# Designing a nanobody against a RelE/ParE family toxin

The target is a RelE/ParE family toxin, the toxic partner in a type II toxin-antitoxin system.

Target sequence: MDGGRYSIEIEPEVRLWLENIPAHHYKQVERIADLLAEQPTTLDEPHSRHLGGKLRELRFRLGDAHQRITYWLAPGRRVVLLTVFRKTRMREQAEVDRAHAAQRWCEAEHEAAAGHDLYSRDLKENR

Starting nanobody: QVQLQESGGGLVQPGGSLRLSCAASGTSVSIAFYGWYRQAPGKERELVASIYGRDNTYYAESVEGRFTISRDNVKNTLYLQMNSLKPEDTAMYYCRDYIHQSWGQGTQVTVSS

Computed backbone of the complex, before any changes:
Amino acid sequence: MDGGRYSIEIEPEVRLWLENIPAHHYKQVERIADLLAEQPTTLDEPHSRHLGGKLRELRFRLGDAHQRITYWLAPGRRVVLLTVFRKTRMREQAEVDRAHAAQRWCEAEHEAAAGHDLYSRDLKENR
Amino acid sequence: QVQLQESGGGLVQPGGSLRLSCAASGTSVSIAFYGWYRQAPGKERELVASIYGRDNTYYAESVEGRFTISRDNVKNTLYLQMNSLKPEDTAMYYCRDYIHQSWGQGTQVTVSS
């Protein structure tokens, strides 16, 4: 079963956001990220959505806020969390554009072994 | 509490320049996760430029080469330098802090002859 699980890496935007939310919301995000790590290629609507190219978004609620975390499945069985935003009534194209830029920078920074797992799974360390 | 206050908008002729400022309090621009957005009447808010970390910037295709995002860590202020302005740049411009999911109140830019 462990062979199906991906590691979770968290880009600085999402990590800093996680540090600034209430503890009970953090635990909710932790559980959702854990589900994604266990089912990275099969998670689908309503919890996940493709945004084009390699980009996907994780969808969930924290209280009254409809949150989105964008991510991609990187080589080496990694789920990389890229950006975070609150869904509003407006179309989210600006956030999708921003997330594509973040994904491209993340992929361009990927290097040989020295760069892998730099942000692996801080979320799980808190149980 | 994070507060963002934009300024520097106004009326300008096509081809002109403006520099928008976003004064931040309750947060630091040195963290460098900010963006400028704009919204014209009857249109969706769109991303204009973003700064991510020390060296990463993004520009919408419609403004690349004309607009420059920057910051002043001493004044705790984010900037958008807008050159070669066109009528289609007319919009309310907003500053955004990605970490706190916060928006400023906006500053109006109007480009007309």
């Amino acid at each position: 079963m462990d062979g199906g699980r991906y590691s979770i890496e968290i880009e600085p935007e999402v990590r800093l956001w996680l540090e600034n939310i209430p503890a009970h919301h953090y635990k909710q995000v932790e559980r959702i990220a854990d589900l994604l790590a266990e089912q990275p290629t099969t998670l689908d609507e309503p919890h996940s959505r493709h945004l084009g190219g390699k980009l996907r978004e994780l969808r969930f609620r924290l209280g009254d806020a409809h949150q989105r975390i964008t991510y991609w499945l990187a080589p080496g069985r990694r789920v990389v969390l890229l950006t975070v935003f609150r869904k509003t009534r407006m179309r989210e194209q600006a956030e999708v554009d921003r997330a594509h830029a973040a994904q491209r920078w993340c992929e361009a920074e990927h290097e040989a072994a020295a760069g892998h797992d730099l942000y692996s799974r801080d979320l799980k360390e808190n149980r | 509490q994070v507060q963002l206050q934009e300024s520097g908008g106004g009326l300008v002729q096509p081809g002109g320049s403006l520099r928008l400022s976003c004064a931040a309090s309750g947060t630091s621009v040195s963290i460098a996760f900010y963006g400028w957005y704009r919204q014209a009447p009857g249109k969706e808010r769109e991303l204009v430029a973003s700064i991510y970390g020390r060296d990463n910037t993004y520009y919408a295709e419609s403004v690349e080469g004309r607009f420059t995002i920057s910051r002043d860590n001493v004044k705790n202020t984010l900037y958008l330098q807008m050159n070669s302005l066109k009528p289609e740049d007319t919009a309310m411009y907003y500053c955004r802090d990605y970490i706190h999911q916060s928006w400023g109140q906006g500053t109006q830019v109007t480009v007309s002859s």

The site is largely helical, with one patch around target P12, E13, L16 and W17 and another running from A94 to W105. Nearby strands and a loop add Q67, F85, R86, M90 and R91. The nanobody's CDR3 loop reaches both patches, F33 in CDR1 meets the first, and CDR2 and the framework meet the second.

Residues are numbered sequentially along each chain, without an antibody numbering scheme. Every substitution is made in the nanobody and judged against the working design, the best one so far. All structures and binding effects here come from computation rather than measurement.

## Design 1: I99V

What happens when I99V shortens a hydrophobic side chain in CDR3?

Result: Computed binding is about the same. Isoleucine lies against target E13 and L16, while valine, one carbon smaller, reaches only L16. The lost contact makes little difference here, and the starting sequence remains the working design.

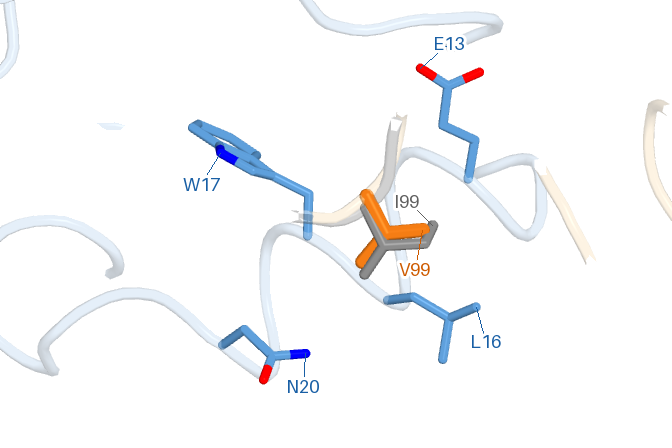
I99V beside target E13, L16, W17 and N20, with the old side chain in gray, the new one in orange and target residues in blue. Only one of the repeated predictions is pictured each time, with dashes for its possible hydrogen bonds; the description keeps to bonds found in a majority of the models.

## Design 2: H100F

How does H100F, an exchange of rings at the next CDR3 position, affect the complex?

Result: It is predicted to strengthen binding greatly. Histidine only grazes target N20, whereas phenylalanine rests against it. The larger, less polar ring probably covers this part of the helix better and is easier to take out of water. H100F enters the working design.

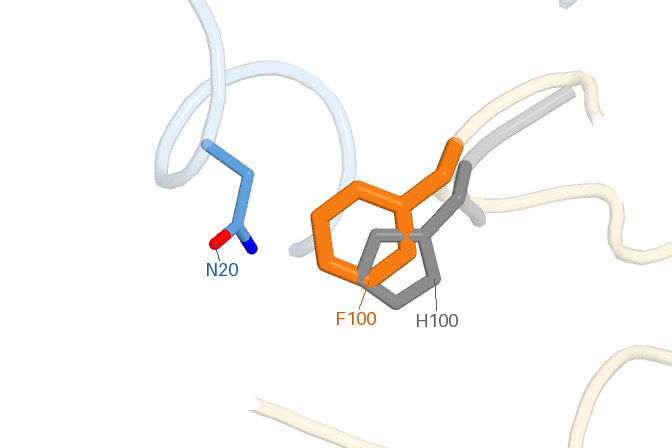
H100F with target N20.

## Design 3: I99V

What does I99V do with F100 as its neighbor?

Result: This time it comes out behind in the prediction. Valine again keeps target L16 and loses E13, and the binder's Y37 also loses its hydrogen bond to target E95. The cost of a substitution can evidently depend on the surrounding sequence. I99 stays.

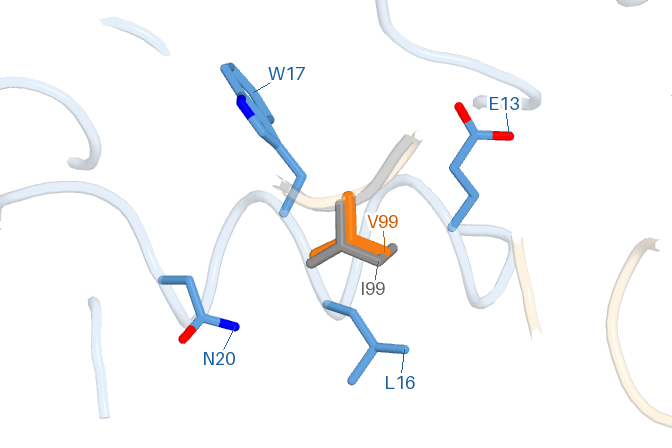
I99V with target E13, L16, W17 and N20.

## Design 4: G53P

What follows when G53P puts rigid proline in place of flexible glycine in CDR2?

Result: The substitution is predicted to be harmless, with no clear gain. Neither residue makes lasting contact with the target, and the loop appears to tolerate the restriction. The working design is unchanged.

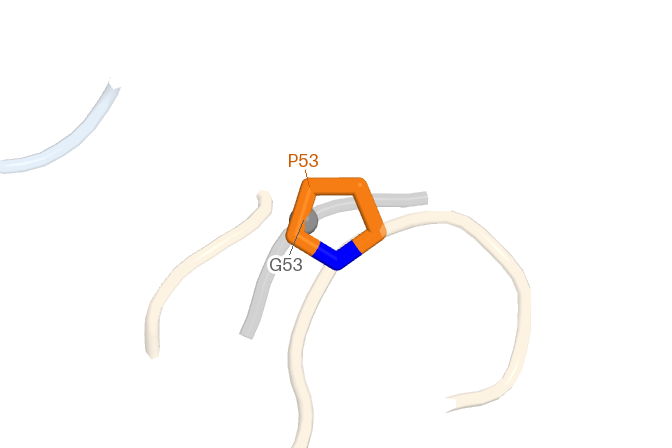
G53P, with no target residue near enough to be drawn.

## Design 5: S30R and I99V

How does S30R, a new positive charge in CDR1, combine with I99V?

Result: The pair is predicted to weaken binding. Position 30 stays clear of the target as either serine or arginine, and V99 again gives up target E13. I99V alone also fell behind on this working design, so it could account for the loss. Neither is kept.

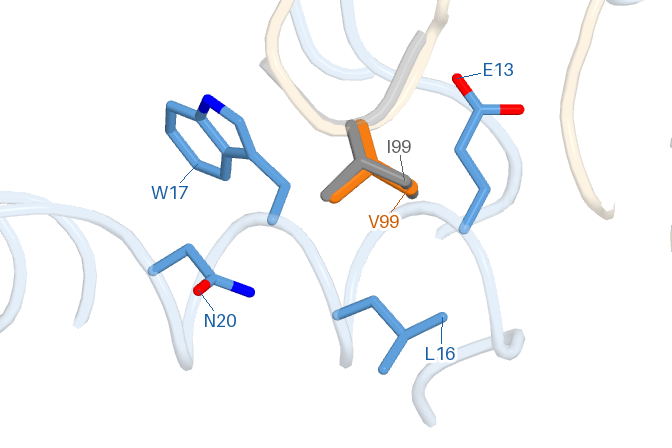
I99V with target E13, L16, W17 and N20.

## Design 6: Y98E

What is the effect of Y98E, which trades an aromatic CDR3 residue for an acidic one?

Result: Computed binding goes down sharply. The binder's tyrosine lies against target E13 and R98, linking the two helical patches. With glutamate, the nanobody cannot be placed reliably, so its new contacts are unknown. Either the missing ring or the added charge could be responsible. Y98 stays.

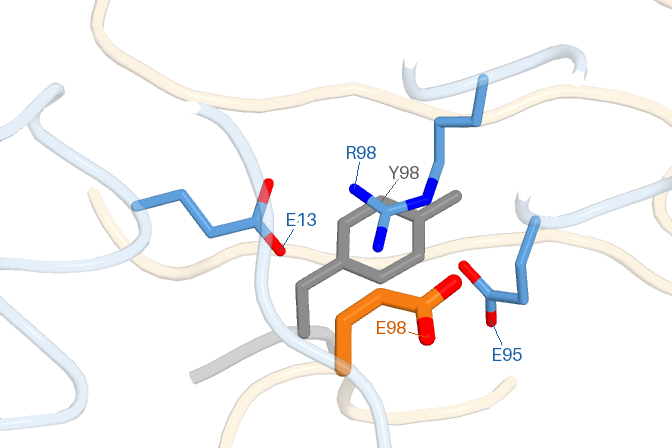
Y98E with target E13, E95 and R98.

## Design 7: S50V

How does the nanobody respond to S50V, from small and polar to branched and hydrophobic in CDR2?

Result: It is predicted to destabilize the complex. Serine brushes target R98, and valine makes fuller contact with it. Binder Y52 also gains contact and a hydrogen bond with target E13, while binder Q101 bonds to the backbone of target R86. These gains do not explain the loss, and S50 stays.

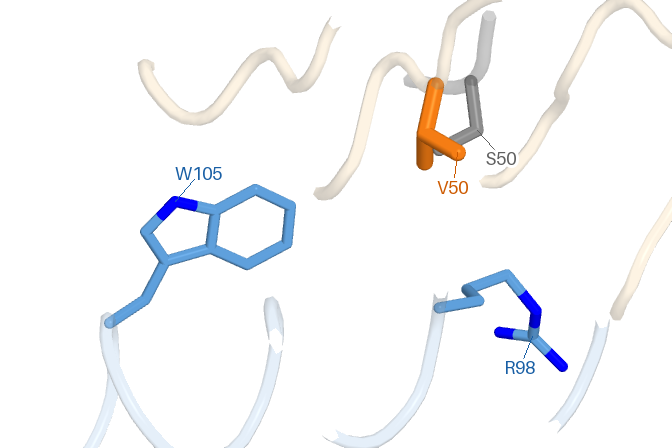
S50V with target R98 and W105.

## Design 8: Y98L

What happens when Y98L supplies a hydrophobic side chain without a ring?

Result: This design comes out far behind in the prediction. No dependable binding arrangement emerges once tyrosine's contacts with target E13 and R98 are given up. Leucine is uncharged, so charge alone cannot explain the losses at this position. The working design keeps Y98.

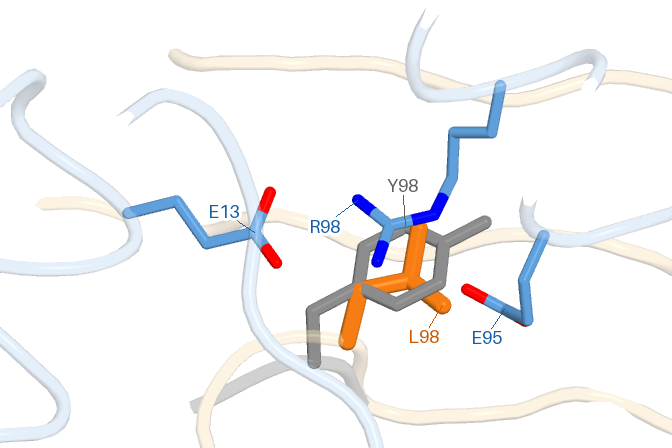
Y98L laid onto the earlier design's pose, with target E13, E95 and R98.

## Design 9: Y98Q

And what of Y98Q, which is polar but neutral?

Result: It is predicted to be very harmful, and the nanobody's placement is again uncertain. Acidic, aliphatic and amide side chains all lose heavily, suggesting that tyrosine's broad ring, perhaps with its hydroxyl, is what suits the space by target E13 and R98. Y98 is retained.

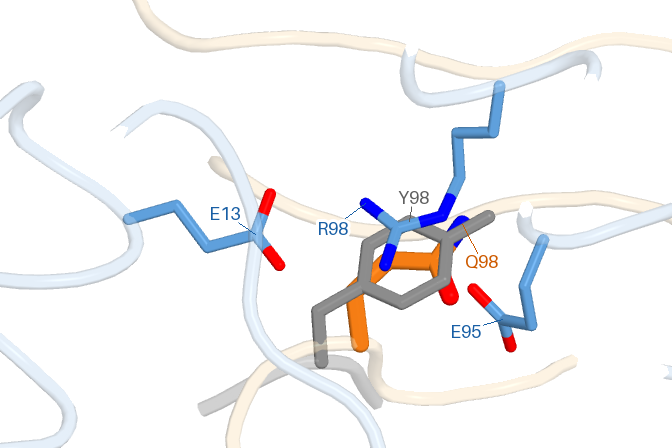
Y98Q with target E13, E95 and R98.

## Design 10: I31N and F33P

What do I31N and F33P do together in CDR1?

Result: Computed binding goes down. Position 31 makes no stable target contact before or after. F33 covers target P12, E13 and L16, but proline reaches only E13. Binder N56 also loses target W105, while binder Q101 gains a hydrogen bond to the backbone of target R86. Losing the ring is a plausible cause, though the pairing prevents a firm assignment. Both are dropped.

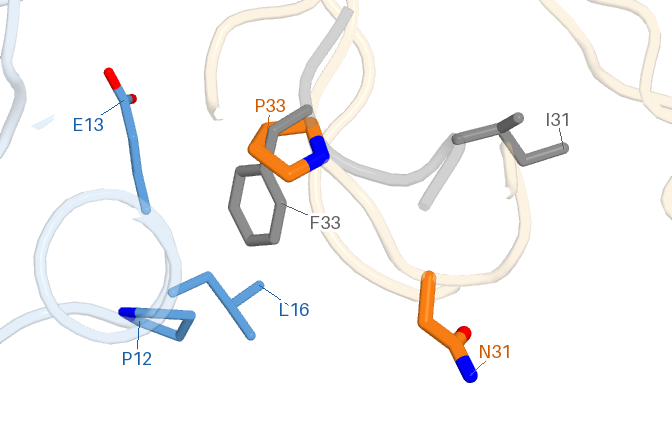
F33P and I31N with target P12, E13 and L16.

## Design 11: I31N and G53P

How does I31N in CDR1 fare when paired with G53P in CDR2?

Result: The pair comes out ahead in the prediction. Neither position holds a contact with the target, before or after, so contacts do not explain the gain; loop shape may play a part. G53P alone changed little, and I31N is never tested alone, so the credit belongs to the combination. Both join H100F in the working design.

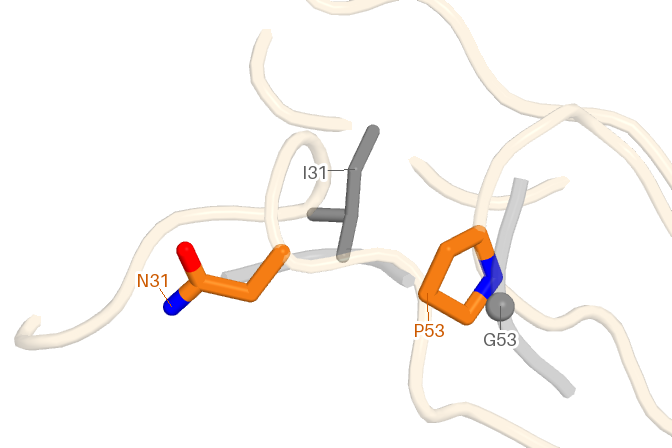
I31N and G53P, with no target residue within drawing range.

## Design 12: Y52R

What changes when Y52R replaces a CDR2 ring with a long, positive side chain?

Result: Predicted binding holds roughly level. Tyrosine hydrogen-bonds to target R98 and leans on W105. Arginine loses that bond but keeps W105 and forms a salt bridge with target E11. Binder E44 also pairs with target R91. The gains and losses may cancel, and Y52 stays.

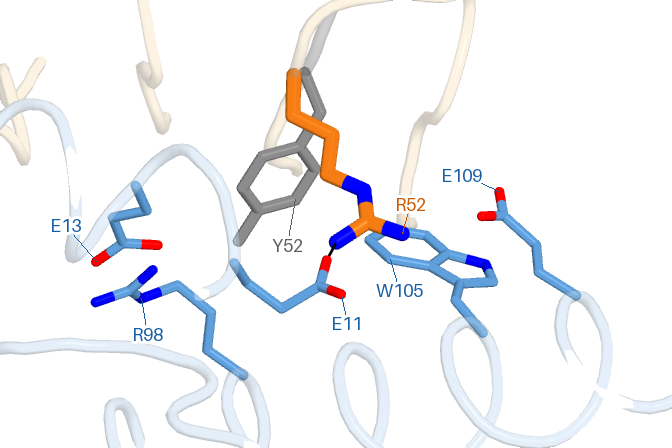
Y52R with target E11, E13, R98, W105 and E109.

## Design 13: Y52W

How does the larger aromatic ring of Y52W compare?

Result: It is predicted to weaken binding greatly. Tryptophan meets target A102 instead of R98 and W105, and binder Y58 loses W105 too. A salt bridge from binder E44 to target R91 and a hydrogen bond from binder Q101 to the target R86 backbone do not compensate. The bulkier ring may disturb how CDR2 sits against target W105. It is not kept.

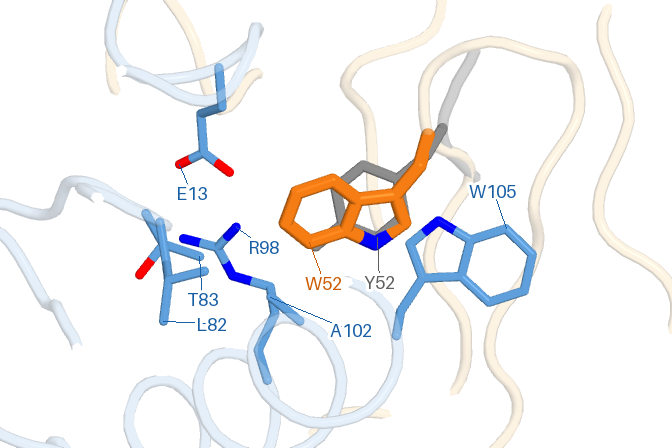
Y52W with target E13, L82, T83, R98, A102 and W105.

## Design 14: N56R

What does N56R, a longer and charged side chain further along CDR2, do to the complex?

Result: It is predicted to be helpful. In the current working design, N56 has no lasting target contact. Arginine lies against target W105 and forms a salt bridge with E109. It probably suits this helix because its long side chain can rest on an aromatic ring while its positive tip meets an acid one turn away. N56R is carried forward.

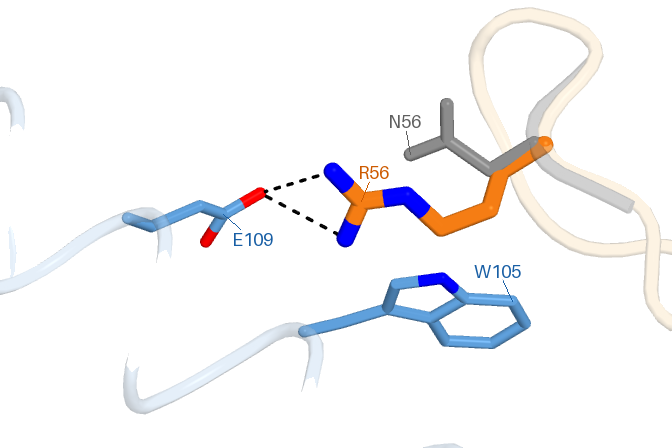
N56R with target W105 and E109.

## Design 15: Y52D

With R56 in place, what is the effect of a short acid introduced by Y52D?

Result: Computed binding falls steeply. Tyrosine rests on target W105, whereas aspartate makes no consistent target contact. CDR3 contacts shift too: binder Y98 loses target E13, and binder Q101 trades target W17 for F85 and a hydrogen bond to the R86 backbone. Aspartate is probably too short and polar to cover W105. Y52 remains.

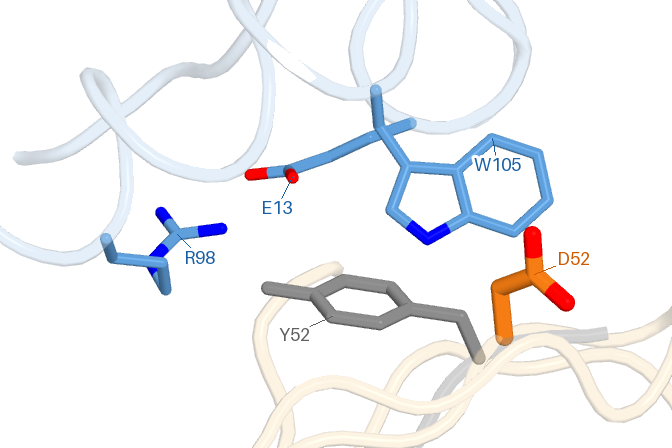
Y52D with target E13, R98 and W105.

## Design 16: Y58L

What happens when Y58L swaps another CDR2 tyrosine for an aliphatic residue?

Result: The substitution is predicted to leave binding much as it was. Leucine preserves tyrosine's contacts with target A101 and W105 and adds R98, which binder Y52 now touches as well. Hydrophobic coverage seems sufficient here, even without a ring. With no clear gain, the working design keeps Y58.

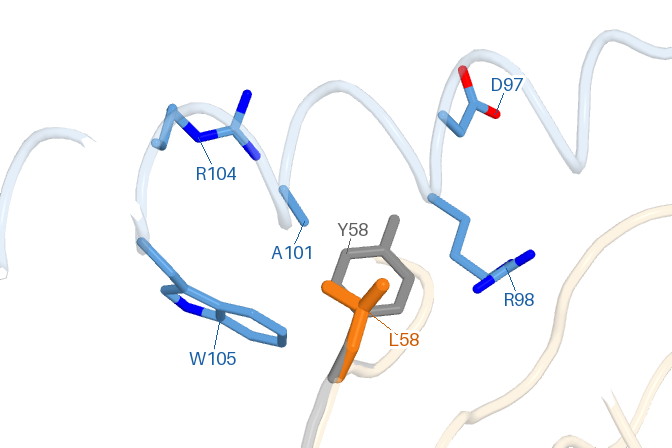
Y58L with target D97, R98, A101, R104 and W105.

## Design 17: Y52M

How does Y52M, with its flexible hydrophobic side chain, perform?

Result: It is predicted to destabilize the complex severely. Methionine does not settle against the target, and both it and binder Y58 lose target W105. Every replacement at position 52 that abandons W105 falls far behind, while arginine keeps it and holds level. That contact therefore seems to matter more than hydrophobicity alone. Y52 is kept.

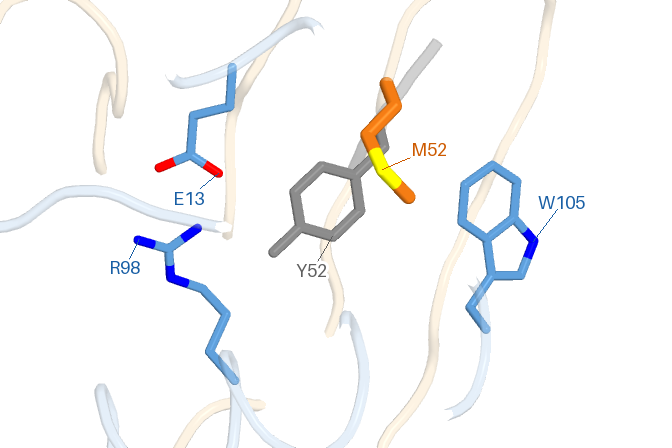
Y52M with target E13, R98 and W105.

## The final design

The best design overall is design 14, carrying I31N, G53P, N56R and H100F. It comes out far ahead of the starting nanobody in the prediction, and its interface is modelled with confidence.

Final sequence: QVQLQESGGGLVQPGGSLRLSCAASGTSVSNAFYGWYRQAPGKERELVASIYPRDRTYYAESVEGRFTISRDNVKNTLYLQMNSLKPEDTAMYYCRDYIFQSWGQGTQVTVSS

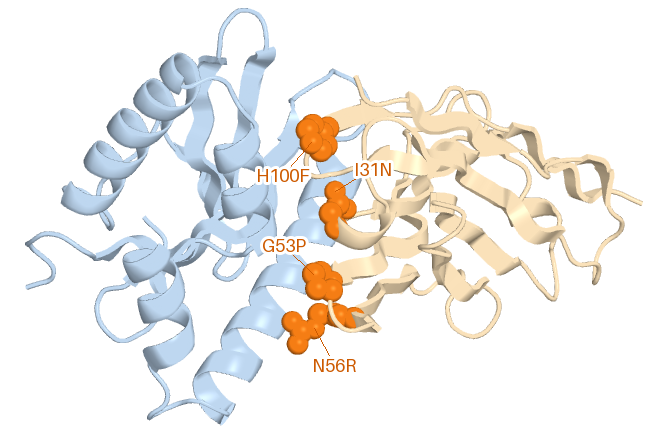
The whole final complex, with the target in pale blue, the binder in pale orange and side chains that differ from the start as orange spheres.

## What this target wants from a binder

In CDR3, the predictions favor tyrosine at 98 against target E13 and R98, isoleucine at 99 against E13 and L16, and phenylalanine at 100 against N20. Binder F33 covers the neighboring patch around target P12.

In CDR2, they favor surrounding target W105 with Y52, R56 and a hydrophobic residue at 58, either tyrosine or leucine. Binder R54 and R56 supply positive charge for target E109. N31 and P53 are favored as a pair, for reasons the contacts leave open.

Other support comes from positions never varied: binder Y37 and R96 bond to target E95, binder L47 meets target A94 and R98, and binder Q101 meets target W17 and Q67.

The predictions argue against glutamate, leucine or glutamine at 98; tryptophan, aspartate or methionine at 52; valine at 50; valine at 99 beside F100; and F33P, at least with I31N. They also caution against treating any new contact as progress: the hydrogen bond from binder Q101 to the target R86 backbone is gained only in designs predicted to bind less well.